Mutational analysis of a nanobody designed against an NTP pyrophosphatase

The target was an NTP pyrophosphatase (non-canonical NTP hydrolase) from Alphaproteobacteria, possibly a single domain of the protein. Its site was a largely helical surface, with acidic side chains beside small hydrophobic patches, bordered by loops.

Target sequence: MTRFPPKMSHLENEAHNGIEALQQLAHETAKNAGWYTDPATGEKVERNFGEVVALMHSELSEALEADRKGSKDDKLHWRDGREVEFADCILRILDTAAALNLDVAGALIEKNRYNRQRADHKLQNRVAEGGKKY

Starting nanobody (VHH) sequence: QVQLQESGGGLEQPGGSLRLSCATSGVISRVVAIGWYRQAPGKQRELVATFLLGLIIDYADFVEGRFTISRDNAKNTVYLQMNGLRPEDTAVYYCHALQKYRGSHEPVRYWGQGTQVTVSS

Folding the sequences together gives this model.
Amino acid sequence: MTRFPPKMSHLENEAHNGIEALQQLAHETAKNAGWYTDPATGEKVERNFGEVVALMHSELSEALEADRKGSKDDKLHWRDGREVEFADCILRILDTAAALNLDVAGALIEKNRYNRQRADHKLQNRVAEGGKKY
Amino acid sequence: QVQLQESGGGLEQPGGSLRLSCATSGVISRVVAIGWYRQAPGKQRELVATFLLGLIIDYADFVEGRFTISRDNAKNTVYLQMNGLRPEDTAVYYCHALQKYRGSHEPVRYWGQGTQVTVSS
Repeated sequence: MTRFPPKMSHLENEAHNGIEALQQLAHETAKNAGWYTDPATGEKVERNFGEVVALMHSELSEALEADRKGSKDDKLHWRDGREVEFADCILRILDTAAALNLDVAGALIEKNRYNRQRADHKLQNRVAEGGKKY
Repeated sequence: QVQLQESGGGLEQPGGSLRLSCATSGVISRVVAIGWYRQAPGKQRELVATFLLGLIIDYADFVEGRFTISRDNAKNTVYLQMNGLRPEDTAVYYCHALQKYRGSHEPVRYWGQGTQVTVSS
């Protein structure tokens, strides 16, 4: 984060800290699984950004398939398949953010604030009585 | 399992051209990336060019517009057209596929045997 953000609300602070903690957990899991190490040499390896993003897309495609079939997860069979595939995608994103030192937690808070301000502004500036609703 | 077979390497002069071919076979569903890596002596393998999600093309910066990846789906073949060859392009070129089976946490990487490209100085 290159700027000092406005003071966070309690809920925003809890969300920010929770996402940073999950990012750390996801990245430790990936490192322990060997995703950043050449098994033949033990040397650290970088992952290709395009490939990791393609894997993120594949998780969302699996979520779409799960919705179409109404299926449960193959491994966590007590869970909706959509829940698990969304979670898999988020874990890949947070692992990648840790690897690349991207401040996704901060960006989430700032973007959500921006989106809220846009909604409030539109509500205050409705143009017609029979017009558009949210 | 995915099987990859390269061909087309050889010796060229600076400024010359080569076309590499990668024939693919086996279970190719859910291949999320397919393309080319290279490995020069004493260096790690590095991406050259790849198709992502069947449509998006990514080139390494060092390609500088000299190489073109393409595919022929009827022949299950991916090509790398290499123009403007330089001595630093000398390497073993590998066809590479990244596959993620449904429900699998870890993807699988497949490599061909490699084809040598040598550009004389």

All structures and binding effects described here came from calculation, and none was measured. Each variant was made from the best design so far and compared with it, and its mutations were retained only where stated. Numbering is sequential along each chain rather than by an antibody scheme. Residues belong to the nanobody unless assigned to the target.

1. Arg30Tyr in CDR1 and Arg109Tyr in CDR3 together reduced predicted binding. The arginines had formed salt bridges with target Glu65 and Glu51, respectively. Tyrosine carries no positive charge, so losing either pairing may have mattered, although the variant could not be placed reliably on the target.

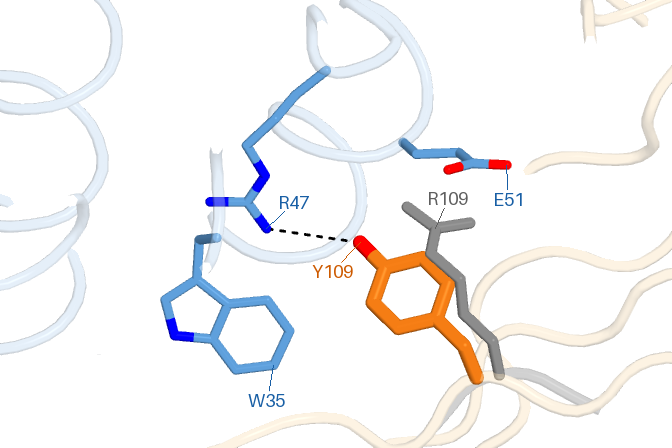
Arg109Tyr near target Trp35, Arg47 and Glu51, with the old side chain in gray, the new one in orange and target residues in blue. Each close-up shows one of several predicted models, with close polar atoms joined by dashes; only those that persist from model to model count as bonds in the text.

2. The CDR3 mutations Leu98His and Arg102Tyr were disfavored by the calculation. Leu98 had rested against target Glu51 and Leu55, while Arg102 had paired with target Glu65 and Asp74. No dependable binding geometry emerged. A more polar residue in a hydrophobic contact and the removal of a complementary charge were both plausible costs.

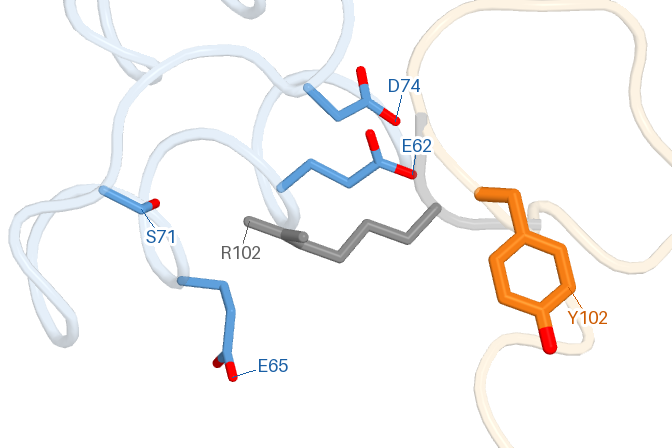
Arg102Tyr beside target Glu62, Glu65, Ser71 and Asp74.

3. Combining Val32Met in CDR1 with Leu98Arg and Glu106Tyr in CDR3 greatly reduced predicted binding. Val32 had contacted target Ala54 and Leu55, and Glu106 had lain against target Trp35 and hydrogen-bonded to it. The new arrangement was uncertain, but all three side chains grew, and Arg98 introduced a charge where leucine had met target Leu55.

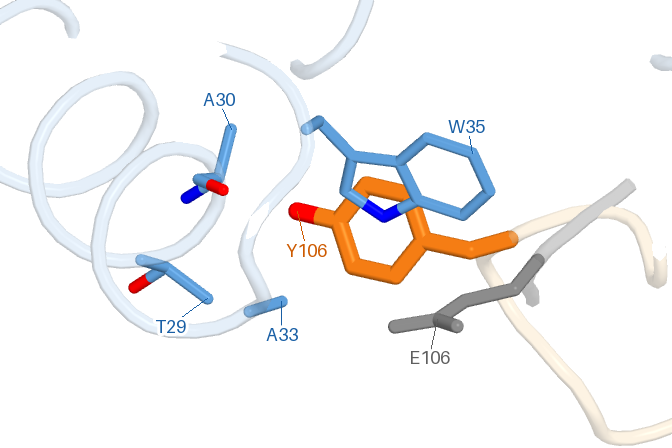
Glu106Tyr with target Thr29, Ala30, Ala33 and Trp35.

4. With Arg30Thr in CDR1 and Leu98Ile and Pro107Leu in CDR3, predicted binding was reduced. Leu98 and Pro107 had both touched target Leu55. Their replacements remained hydrophobic but differed in shape, and threonine could not reproduce the Arg30 salt bridge. Without a trustworthy model of the complex, the cause remained open.

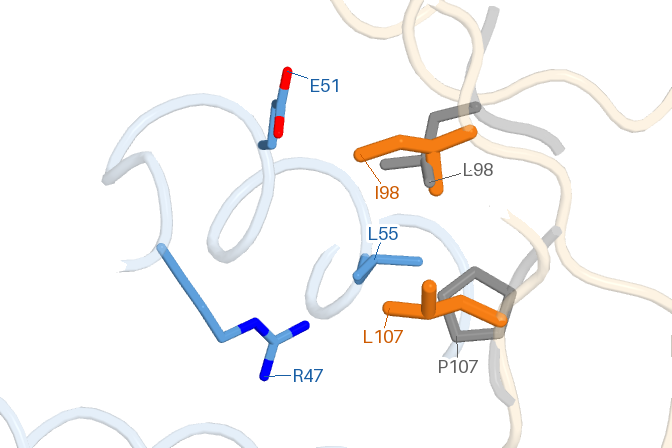
Leu98Ile and Pro107Leu around target Arg47, Glu51 and Leu55.

5. Val32Tyr in CDR1, paired with Leu53Phe in CDR2, was disfavored by the calculation. Both original residues had contacted target Ala54, with Val32 also reaching target Leu55 and Leu53 reaching target His57. Two aromatic rings may have been too bulky for this stretch of helix, though their positions could not be established.

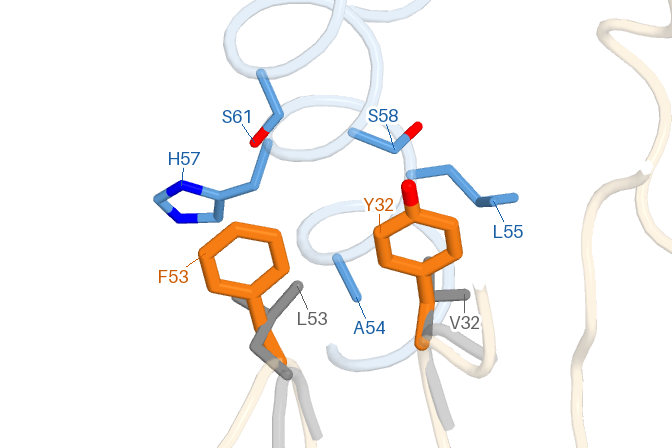
Leu53Phe and Val32Tyr facing target Ala54, Leu55, His57, Ser58 and Ser61.

6. The mutations His96Phe and Arg109Val, at either end of CDR3, reduced predicted binding. His96 had only grazed target Glu51, whereas Arg109 had formed a salt bridge with it. The binding mode became uncertain, perhaps because two nonpolar side chains offered that carboxylate no partner.

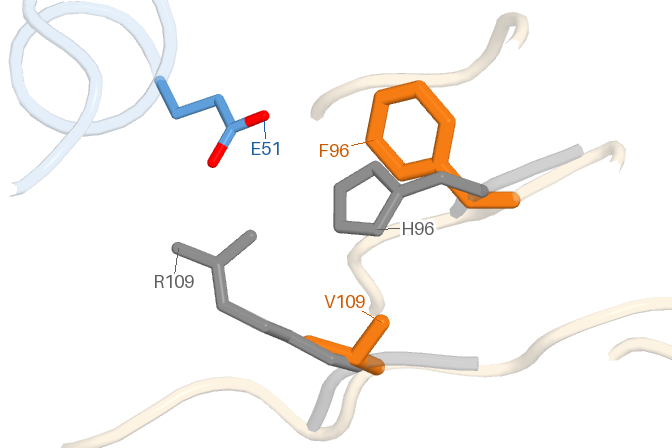
His96Phe and Arg109Val near target Glu51.

7. Leu53Phe in CDR2 and Leu98Ile in CDR3 were jointly disfavored, and the variant had no well-defined position on the target. The leucines had covered target Ala54 and His57, and target Glu51 and Leu55, respectively. Since both replacements were hydrophobic, the result suggested that shape mattered at one or both positions.

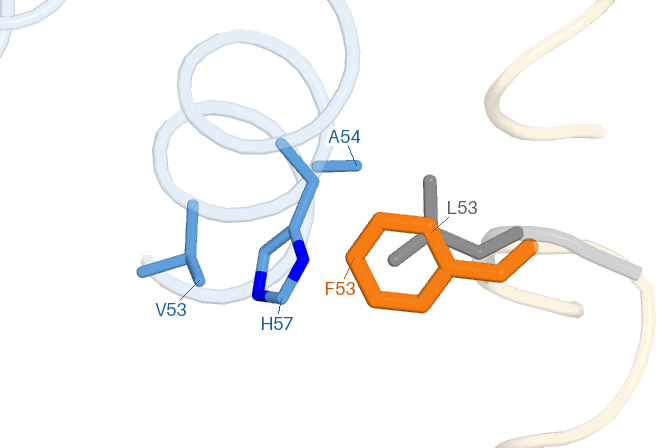
Leu53Phe against target Val53, Ala54 and His57.

8. Leu52Ile in CDR2, with Leu98Phe and Arg109Lys in CDR3, reduced predicted binding. All three original residues had contacted target Glu51, and Leu52 had also lain over target Gly50. The mutations preserved hydrophobicity or charge but altered branching, bulk or reach. The modelled complex was too uncertain to show which mattered.

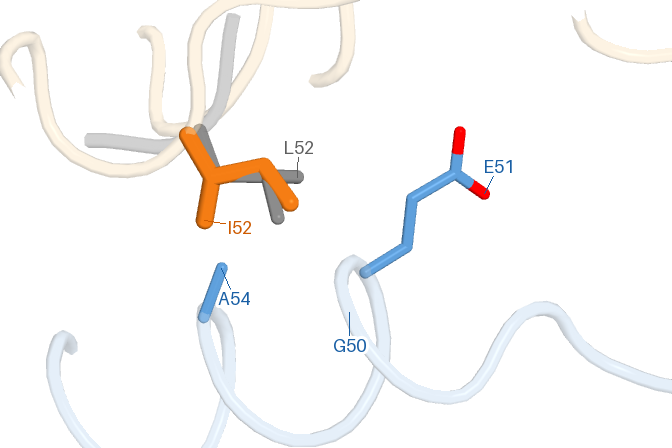
Leu52Ile beside target Gly50, Glu51 and Ala54.

9. The CDR3 pair Tyr101Asn and His105Phe improved predicted binding, and both were carried forward. Tyr101 had brushed target Glu62, while Asn101 made no persistent contact. His105 had rested on target Trp35 and formed a backbone hydrogen bond to target Arg92. Phe105 kept both interactions and added side-chain contacts with target Ala30 and Arg92, suggesting that a nonpolar ring filled this recess better, although it was not tested alone. Elsewhere, Asp58 gained a hydrogen bond to target Asn48 and Lys100 reached target Ser58, while Glu106 no longer lay against target Trp35 and Arg109 approached the like-charged target Arg47.

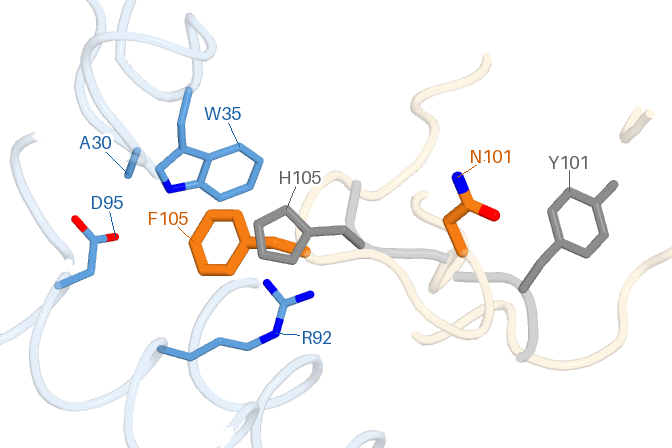
His105Phe and Tyr101Asn, shown with target Ala30, Trp35, Arg92 and Asp95.

10. Asp58Glu in CDR2, with Gln99Lys and Glu106Gly in CDR3, was favored by the calculation and became the best design so far. Glu58 preserved the hydrogen bond to target Asn48, and Lys99 skimmed target Leu55 where glutamine had made no lasting contact. Glu106 had touched target Ala33, whereas Gly106 formed a backbone hydrogen bond to target Arg92. Ser104 gained a hydrogen bond to target Asp88, and Phe105 extended to target Ala26. Glycine may have let the loop settle more closely, but the three mutations were not separated. The gain came despite Val32 and Lys100 leaving target Leu55, Lys100 losing its salt bridge to target Glu62, and Arg102 nearing the positive target Lys75.

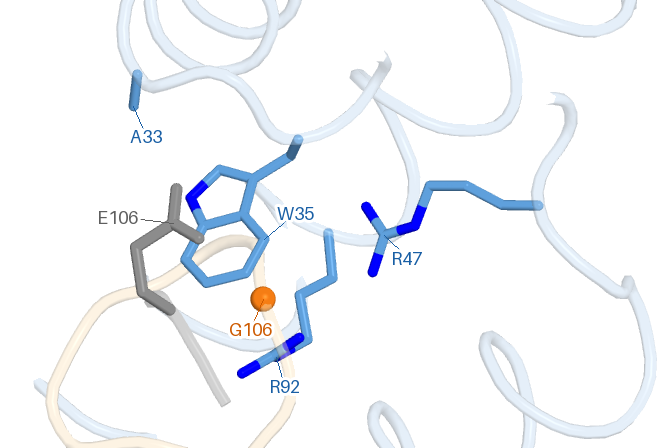
Glu106Gly among target Ala33, Trp35, Arg47 and Arg92.

11. Pro107Asp and Val108Asp in CDR3 left predicted binding essentially unchanged and were not retained. Pro107 had contacted target Trp35 and Leu55. Asp107 kept the Leu55 contact and formed a salt bridge with target Arg47, while position 108 engaged the target neither before nor after. Both position 107 and Phe105 lost contact with target Trp35, which may have offset the new charge pair.

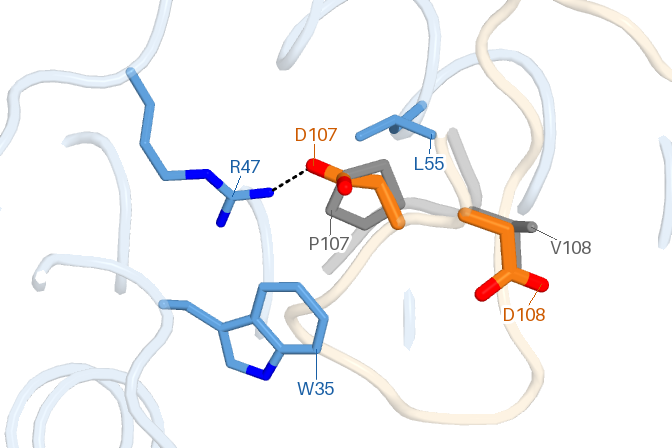
Pro107Asp and Val108Asp near target Trp35, Arg47 and Leu55.

12. When Gly106Ser was combined with Val108Asp in CDR3, predicted binding was reduced. Ser106 hydrogen-bonded to target Trp35 in place of glycine's backbone bond to target Arg92, and Asp108 again made no stable contact. Ser104 lost target Asp88 and Phe105 lost target Ala26. Val32 and Lys100 regained target Leu55, the Lys100 salt bridge to target Glu62 returned, and Arg102 moved away from target Lys75. This reversal of the changes in variant 10 suggested that the arrangement seen with glycine was worth more than the recovered contacts.

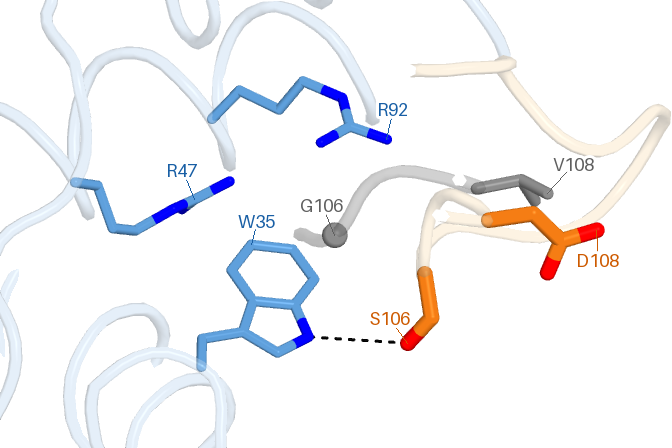
Gly106Ser and Val108Asp with target Trp35, Arg47 and Arg92.

13. The adjacent CDR2 mutations Leu52Val and Leu53Ile were strongly disfavored. The two leucines had spanned target Gly50, Glu51, Ala54 and His57. Valine is shorter and both replacements branch nearer the backbone, which may have spoiled the fit to this helix, but no credible complex was obtained to confirm it.

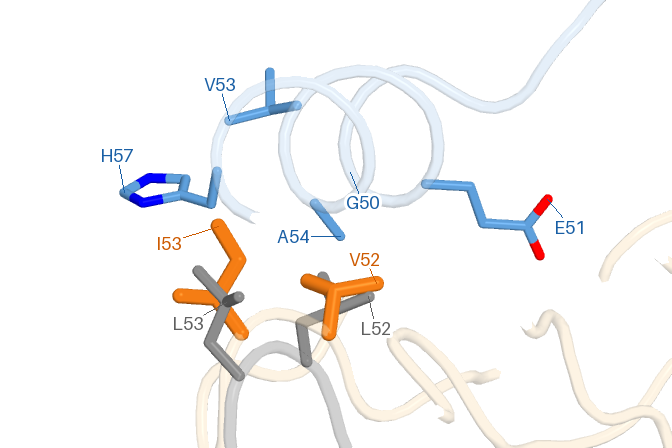
Leu52Val and Leu53Ile along target Gly50, Glu51, Val53, Ala54 and His57.

14. Leu52Val in CDR2, together with Leu98Ile and Gly103Pro in CDR3, sharply reduced predicted binding and left the binding mode unresolved. Both leucines had lain against target Glu51, and Gly103 had lightly touched target Glu59 and Arg92. Besides the reshaping of the leucine contacts, proline may have restricted a backbone conformation the loop needed.

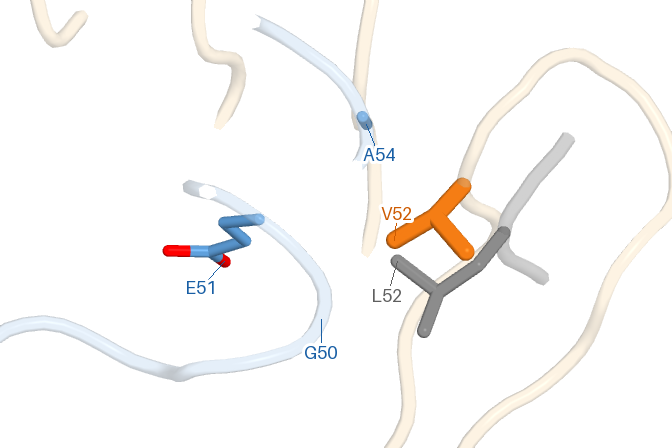
Leu52Val near target Gly50, Glu51 and Ala54.

15. For Lys99Tyr and Ser104Gly in CDR3, predicted binding was greatly reduced. Lys99 had made only marginal contact with target Leu55, but Ser104 had hydrogen-bonded to target Asp88. Losing the serine hydroxyl was a reasonable explanation, although the variant could not be positioned with confidence and the tyrosine may also have contributed.

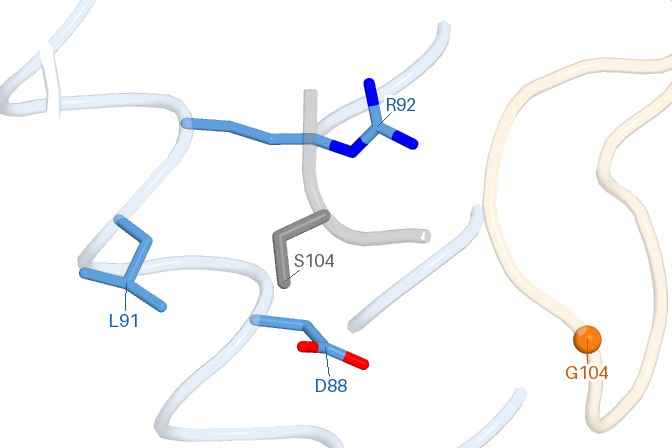
Ser104Gly with target Asp88, Leu91 and Arg92, with the variant superimposed on the earlier design's pose.

16. Glu58Lys in CDR2 and Gly106Tyr in CDR3 were heavily disfavored by the calculation. Lys58 lost the hydrogen bond to target Asn48. Tyr106 lay against target Ala33 and Trp35 but gave up the backbone bond to target Arg92. The nanobody shifted, separating Ser104 from target Asp88 and Arg102 from target Lys75. Lys100 regained target Leu55 and exchanged packing against target Glu62 for a salt bridge, but approached the like-charged target Arg92. As with serine, a side chain at 106 appeared to displace the loop, though the charge reversal at 58 may have shared responsibility.

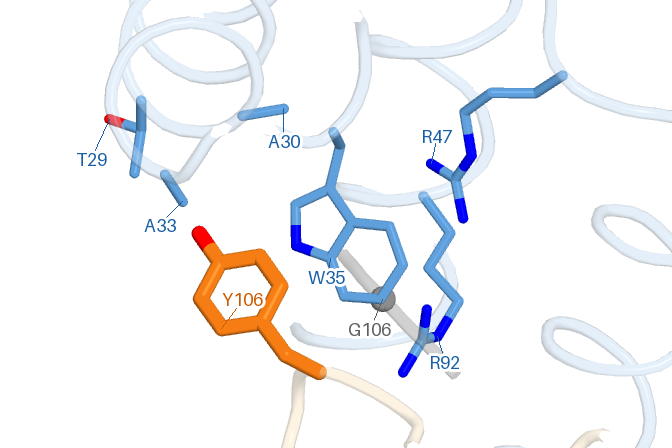
Gly106Tyr among target Thr29, Ala30, Ala33, Trp35, Arg47 and Arg92.

17. Arg30Gly in CDR1 and Pro107Asp in CDR3 improved predicted binding, and both were retained. Arg30, by then paired with target Glu62, gave way to a glycine with no consistent contact. Asp107 again replaced proline's contact with target Trp35 by a salt bridge to target Arg47, while staying against target Leu55. Ser104 also came to lie against target Asp88. Since Pro107Asp had brought no gain alongside Val108Asp, either Gly30 helped or Asp108 had masked a benefit, and the contacts did not distinguish these possibilities.

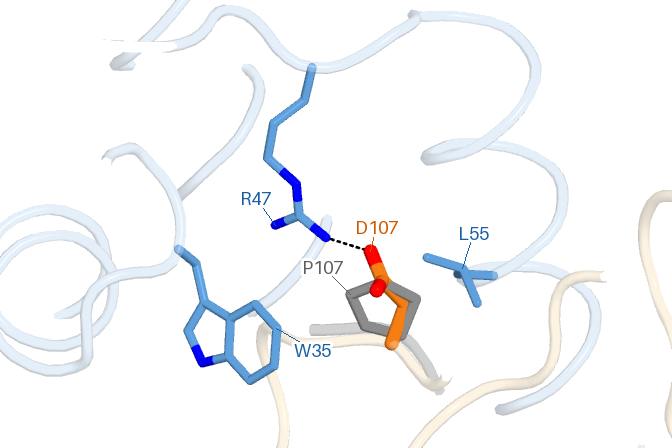
Pro107Asp beside target Trp35, Arg47 and Leu55.

Variant 17 was the best design overall, carrying Arg30Gly, Asp58Glu, Gln99Lys, Tyr101Asn, His105Phe, Glu106Gly and Pro107Asp. Its predicted binding was greatly improved over the start, although its interface was modelled with only moderate confidence.

Final sequence: QVQLQESGGGLEQPGGSLRLSCATSGVISGVVAIGWYRQAPGKQRELVATFLLGLIIEYADFVEGRFTISRDNAKNTVYLQMNGLRPEDTAVYYCHALKKNRGSFGDVRYWGQGTQVTVSS

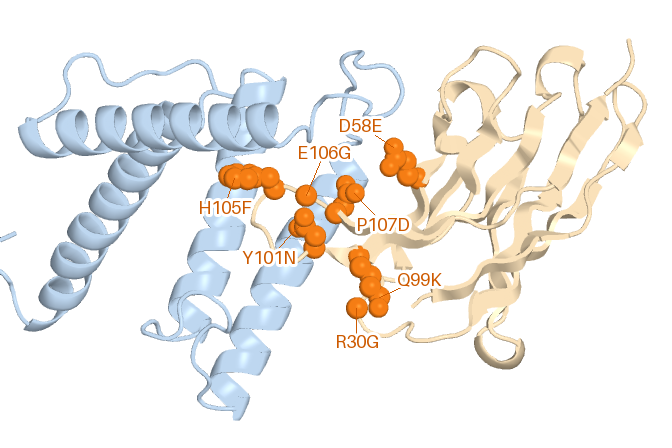
The final complex, with the target in pale blue, the nanobody in pale orange and side chains that differ from the start as orange spheres.

For this target, the predictions favored an interface built largely on CDR3. It had a small hydroxyl side chain at 104 for target Asp88, a nonpolar ring at 105 among target Ala26, Thr29, Ala30, Trp35, Leu91 and Asp95, and glycine at 106, whose backbone bonded to target Arg92. Charges were matched locally, with Lys100 opposite target Glu59, Arg109 opposite target Glu51 and Asp107 opposite target Arg47. Along the target helix from Gly50 to His57, the favored designs kept leucines at 52, 53 and 98, a compact Val32, and the hydrogen bond from framework Tyr37 to target Glu51. An acidic residue at 58 supplied a hydrogen bond to target Asn48, whereas the salt bridge from position 30 was dispensable in the final design.

The calculation disfavored variants that reshaped those leucines, enlarged Val32, replaced Arg109 or Ser104, put proline at 103 or lysine at 58, or restored a side chain at 106. Because every variant combined mutations, these preferences remained inferences about the individual positions.